# Nanobody designs against a Devosiaceae HPt domain-containing protein

Target sequence: MAVEPQVQLSQPSPQRPIDRVHLARQCLGDAHLEEEILRLFDTTIATYFDRLKLAESFDDLAANLHAIKGASVGVGAVSVAALARSMEAELRAGRPLRMEQVHDLGMAVEEVRGFIARFLAEAEG

Starting nanobody (VHH): QVQLQESGGGLVQAGGSLRLSCAASGGTLGFFVVAWFRQAPGKAREFAAGINTRTGSTDYEDSVKGRFTISRDNAKNTMYLQMNSLKPEDTAVYYCAAAQFGGDVSDTNEDYYVYWGKGTQVTVSS

The site lay on the target's helices. Binder Phe101, in CDR3, sat among the target's Ile37, Leu40, Phe41, Thr44, Ala71, Gly74 and Val75. CDR1 met the target's Gln26, Cys27, Ile37 and Leu40, while the end of CDR3 reached its Tyr48, His66, Lys69 and Arg85.

Numbering is sequential along each chain, and all mutations are in the binder. Every structure and effect on binding here is a computed estimate, not a measurement.

## Design 1: F32I, T55W, V114Y

Phe32 (CDR1) had packed against the target's Gln26, Cys27 and Ile37, Thr55 (CDR2) had grazed its Leu28, and Val114 (CDR3) had rested on its Ala67 and Gly70. These mutations were predicted to weaken binding greatly relative to the start. No reliable pose emerged, and no single change could be blamed.

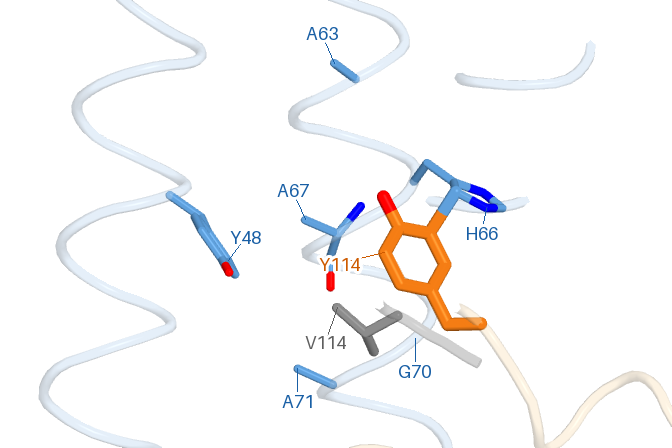
V114Y near target His66, Ala67 and Gly70, with the old side chain gray, the new one orange and target residues blue. In every panel, a dashed line is a polar contact in that particular model; a bond that most other predictions lack is treated as absent in the text.

## Design 2: L29F

Leu29 (CDR1) had packed against target Leu40. With L29F, the complex was predicted to form less readily. The pose was uncertain; perhaps the rigid ring fitted less well than leucine.

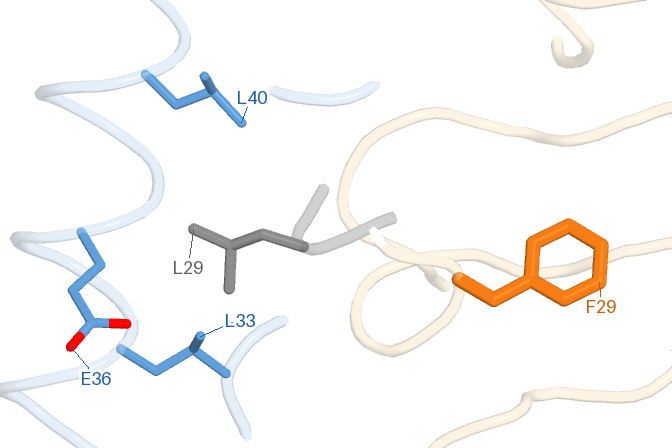
L29F overlaid on the earlier pose, near target Leu33, Glu36 and Leu40.

## Design 3: V34M, G102R, G103L

Val34 (CDR1) had no steady contact. In CDR3, Gly102 had skimmed the target's Gln26 and Gly74, and the Gly103 backbone had hydrogen-bonded to that Gln26. The model indicated improved binding, making this the current lead.

Leu103 kept the bond and packed against target Gln26, Cys27 and Ile37, Arg102 lay on target Gly74, and Met34 made no lasting contact. Binder Gln100 gained a hydrogen bond to target Tyr48, while Phe101 lost its backbone bond to target Val75. Covering more nonpolar surface plausibly helped, though no mutation was tested alone.

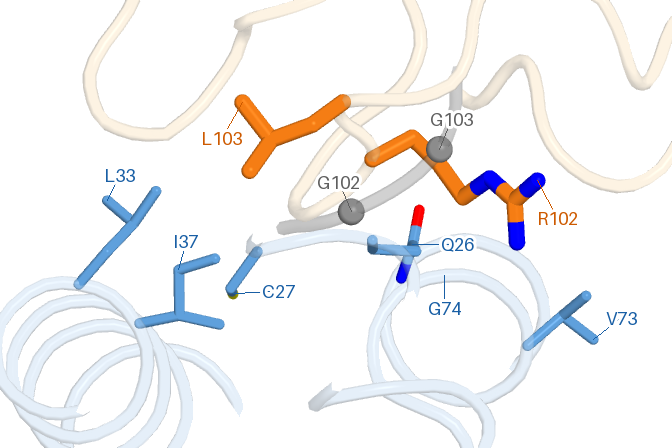
G103L and G102R near target Gln26, Cys27, Ile37 and Gly74, with the old binder overlaid on the new pose.

## Design 4: F31H, Q100P, D111E

Phe31 (CDR1) had no steady contact. In CDR3, Gln100 had bonded to target Tyr48, and Asp111 had formed salt bridges with target Lys69 and Arg85. The combination weakened predicted binding. His31 reached target Ile37, but Pro100 lost the hydrogen bond and Glu111 kept only the Arg85 bridge, losses that may explain the decline.

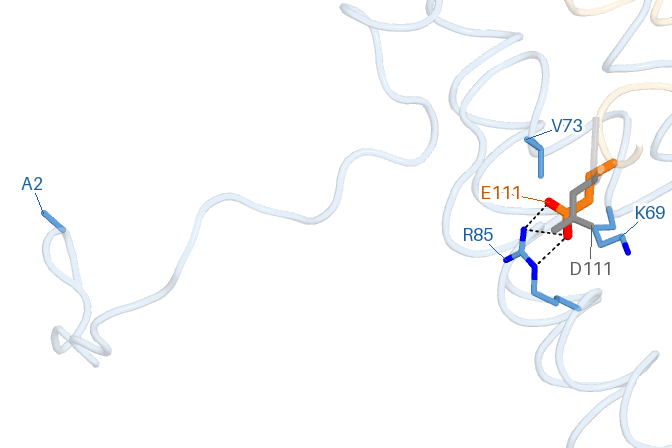
D111E near target Lys69, Val73 and Arg85.

## Design 5: Y112L, V114Y

Tyr112 (CDR3) had packed against target Val73, and Val114 against target Ala67 and Gly70. The pair was expected to weaken binding. Tyr114 spread over the target's His66, Lys69, Gly70 and Val73, but Leu112 hardly reached Val73, and binder Leu29 and Arg102 lost their packing. The local gain apparently did not offset these losses.

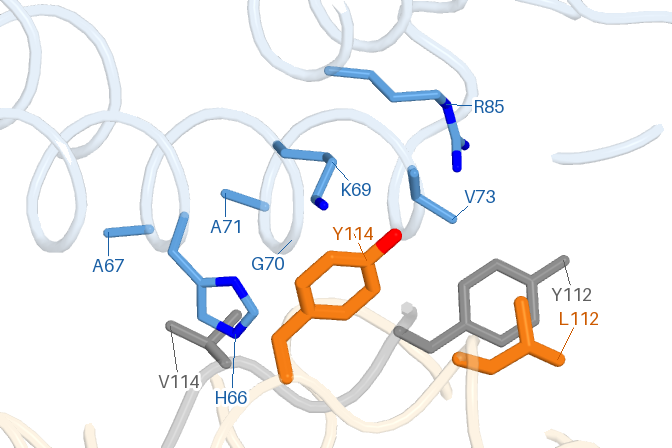
V114Y and Y112L near target His66, Lys69, Gly70 and Val73.

## Design 6: S57R, R102G

Ser57 (CDR2) had no steady contact, while Arg102 had lain on target Gly74. After these mutations, the modelled complex formed far less readily. Arg57 found no partner, Gly102 only brushed the target, and Leu103 left target Cys27. Arginine at 102 may have supported the loop, although S57R could also have contributed.

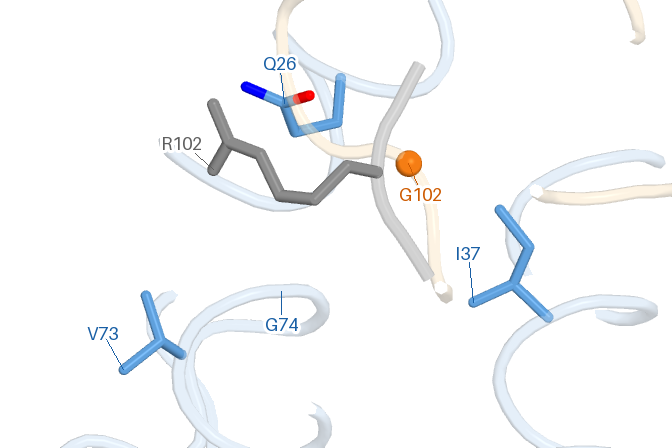
R102G near target Gln26, Ile37 and Gly74.

## Design 7: N52S

Asn52 (CDR2) had no steady target contact. The prediction for N52S was impaired binding. Serine made no lasting contact either, leaving the result unexplained.

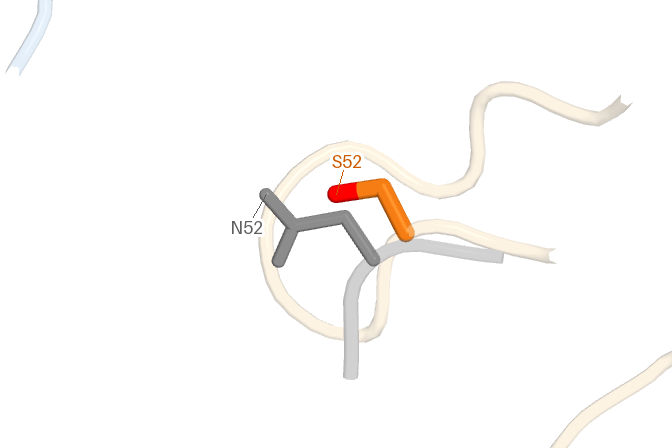
N52S, with no target residue close enough to draw.

## Design 8: R102S, D111T, Y113R

Arg102 had touched target Gly74, Asp111 had paired with target Lys69 and Arg85, and Tyr113 (CDR3) had grazed target His66. Together the mutations sharply weakened computed binding, and no dependable pose remained. Removing an acid and adding an arginine near basic target residues may have been unfavorable.

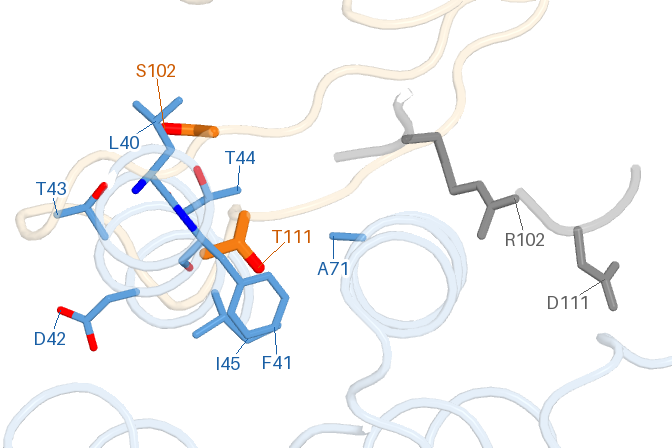
D111T and R102S overlaid on the earlier pose, with target Leu40, Phe41, Thr44 and Ala71.

## Design 9: F32G

Phe32 had packed against target Ile37. F32G was predicted to strengthen binding and became the current lead. Gly32 had no steady contact, but the pose shifted and binder Phe31 settled onto target Glu36, Ile37 and Leu40. That packing seemingly outweighed the loss of Leu29's contact with target Leu40 and Asp111's bridge to target Lys69.

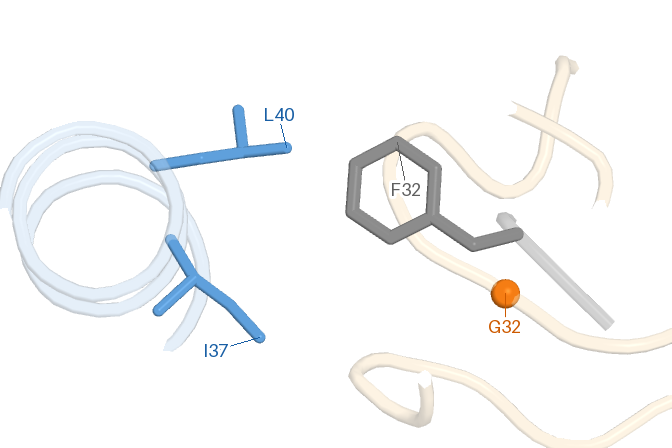
F32G near target Ile37 and Leu40.

## Design 10: Y115L

Tyr115 (CDR3) had lightly touched target Tyr48 and Ala67. With Y115L, the complex was expected to form much less readily. Leucine lost those contacts, and a backbone bond to target Gln26 passed from binder Phe101 to Asp104. Such light contacts hardly explained the drop; tyrosine may have helped position CDR3.

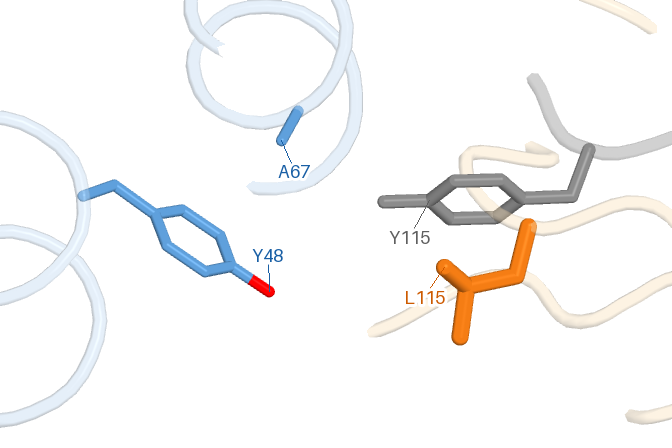
Y115L near target Tyr48 and Ala67.

## Design 11: V105P, V114T

Val105 (CDR3) had no steady contact. Val114 had packed against target His66 and Gly70, with a backbone bond to His66. The model showed improved binding, and this became the current lead. Thr114 kept those contacts and Pro105 added none, but Arg102 gained hydrogen bonds to target His22 and Gln26. Proline might have stiffened the loop favorably, though neither change was isolated.

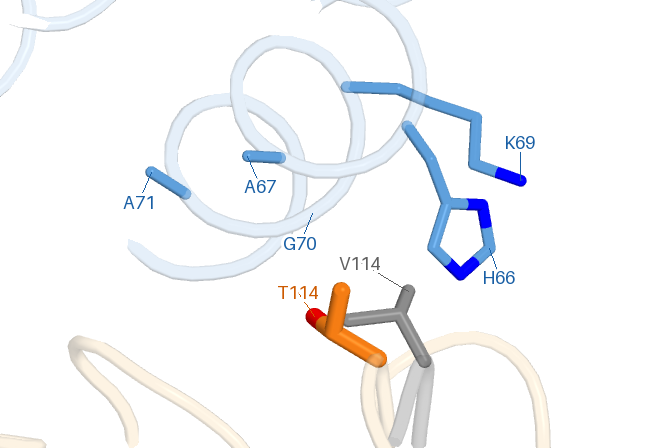
V114T near target His66, Ala67 and Gly70.

## Design 12: L103A, D111E

Leu103 had packed against target Cys27, Leu33 and Ile37, whereas Asp111 by then only grazed target Val73. These mutations weakened predicted binding. Ala103 kept the backbone bond to target Gln26 but lost the packing, and Glu111 had no steady partner. The uncovered hydrophobic patch was the likelier cause.

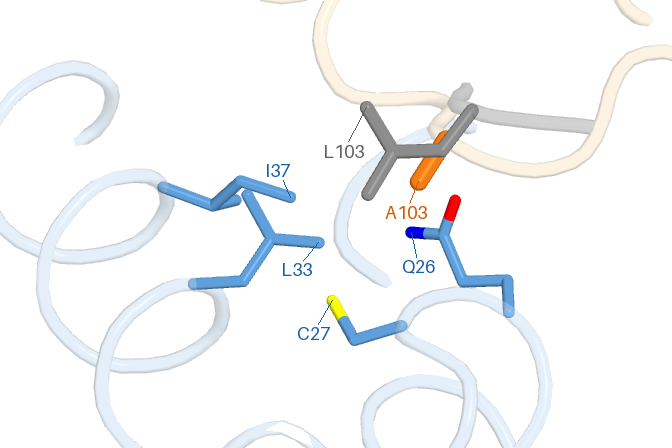
L103A near target Gln26, Cys27, Leu33 and Ile37.

## Design 13: F101Y

Phe101 had sat among target Leu40, Phe41, Thr44, Ala71, Gly74 and Val75, its backbone bonded to target Gln26. F101Y was computed to weaken binding greatly. Tyrosine kept the packing and hydrogen-bonded to target Thr44, but the Gln26 bond disappeared, as did Arg102's bonds to target His22 and Gln26. Accommodating the hydroxyl probably displaced the loop.

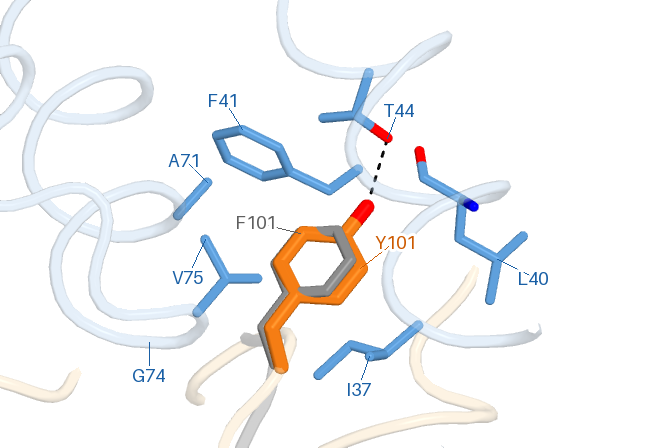
F101Y among target Leu40, Phe41, Thr44, Ala71 and Val75.

## Design 14: F101R

This mutation replaced the same ring in the target's largely nonpolar pocket. With arginine, the modelled complex formed far less readily. No trustworthy pose was found, consistent with the cost of burying a charge.

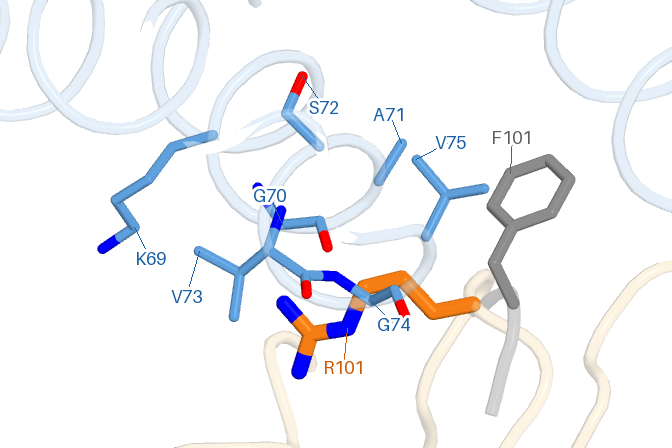
F101R overlaid on the earlier pose, near target Ala71, Gly74 and Val75.

## Design 15: F31W, Y112L

Phe31 had covered target Leu33, Glu36, Ile37 and Leu40, and Tyr112 had rested on target Val73. The model indicated impaired binding. Trp31 covered the same residues, but Leu112 scarcely reached Val73 and Arg102 lost its hydrogen bonds. As in Design 5, Y112L was a suspect but was not tested alone.

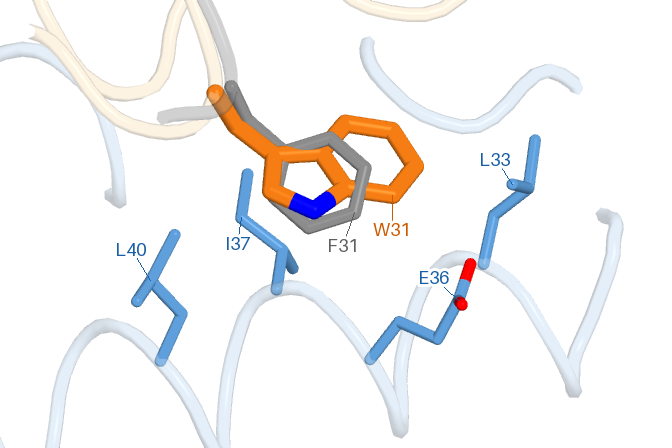
F31W near target Leu33, Glu36, Ile37 and Leu40.

## Design 16: G32F

Gly32 had no steady contact, and this mutation restored the original phenylalanine. G32F improved predicted binding, giving a new current lead. Phe32 packed against target Ile37 and Leu40 and Leu29 regained that Leu40, while Phe31 withdrew from target Leu33, Glu36 and Ile37. Since the opposite swap had helped earlier, the preference probably depended on the intervening V105P and V114T.

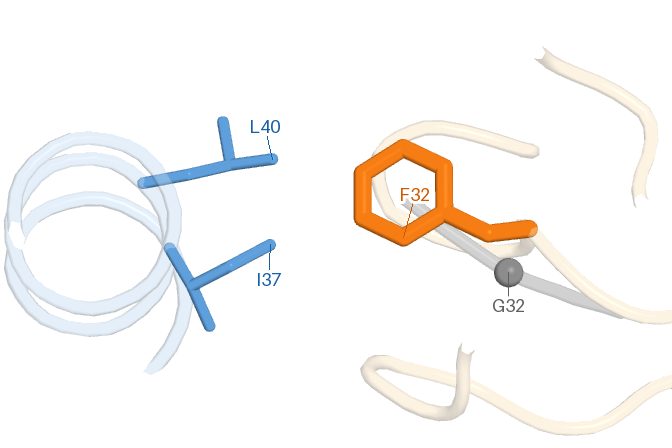
G32F near target Ile37 and Leu40.

## Design 17: F101S

Phe101 had still occupied the pocket around target Phe41, Ala71 and Val75. F101S was predicted to weaken binding severely. The pose could not be resolved, presumably because small, polar serine left the pocket empty.

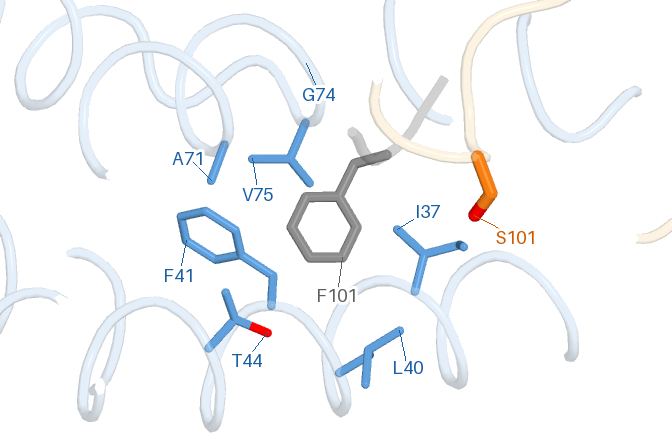
F101S overlaid on the earlier pose, near target Leu40, Phe41, Ala71 and Val75.

## Design 18: G30V, Q100V, R102L

Gly30 (CDR1) had brushed target Leu40. Gln100 had hydrogen-bonded to target Tyr48, and Arg102 to target His22 and Gln26. After these mutations, the complex was expected to form much less readily, and no credible pose emerged. Valine and leucine cannot make those side-chain bonds, a plausible cause, though G30V may also have strained CDR1.

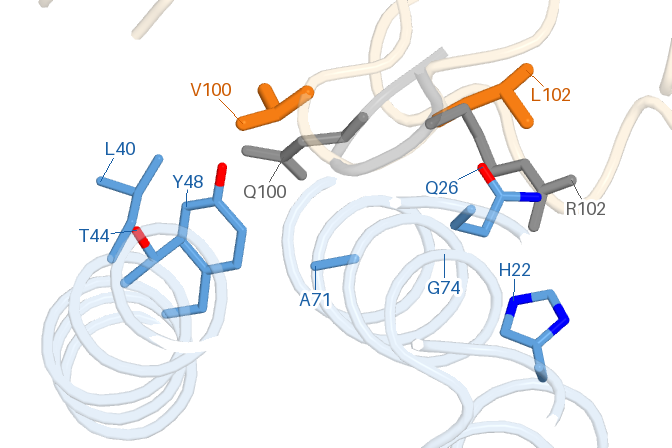
Q100V and R102L near target His22, Gln26, Tyr48 and Ala71.

## The final design

Design 16 was the best overall, carrying V34M, G102R, G103L, V105P and V114T. Its interface was modelled confidently, and its predicted binding was far better than the start's.

Final sequence: QVQLQESGGGLVQAGGSLRLSCAASGGTLGFFVMAWFRQAPGKAREFAAGINTRTGSTDYEDSVKGRFTISRDNAKNTMYLQMNSLKPEDTAVYYCAAAQFRLDPSDTNEDYYTYWGKGTQVTVSS

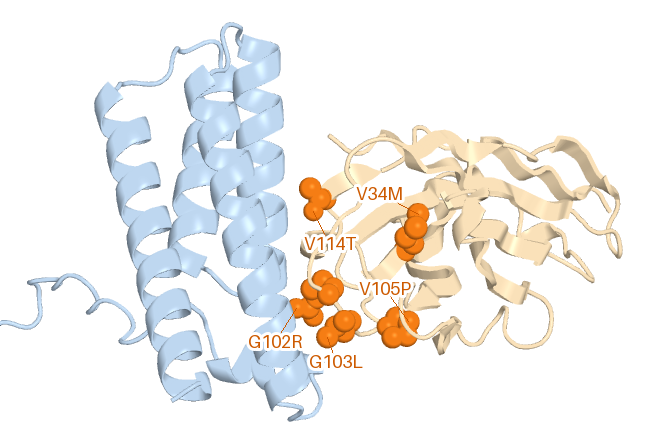
The final complex, with the target pale blue, the binder pale orange and side chains that differ from the start as orange spheres.

## What this target wants

The predictions most clearly favored phenylalanine at binder position 101, in the pocket around target Leu40, Phe41, Ala71 and Val75. Adding a hydroxyl, introducing a charge or shrinking to serine each carried a large predicted cost.

Around that anchor they favored polar Gln100 facing target Tyr48, Arg102 bonding to target His22 and Gln26, and hydrophobic Leu103 over target Cys27 and Leu33, although this evidence came from combined mutations. In CDR1, they favored Leu29 and an aromatic ring against target Ile37 and Leu40, supplied by Phe31 or Phe32 depending on the pose.

Near target His66, Gly70 and Val73, the preferred designs had tyrosines at binder positions 112 and 115 and a small side chain at 114. The predictions argued against L29F, N52S and Y115L, and against gaining one contact at the expense of CDR3's hydrogen bonds to target Gln26.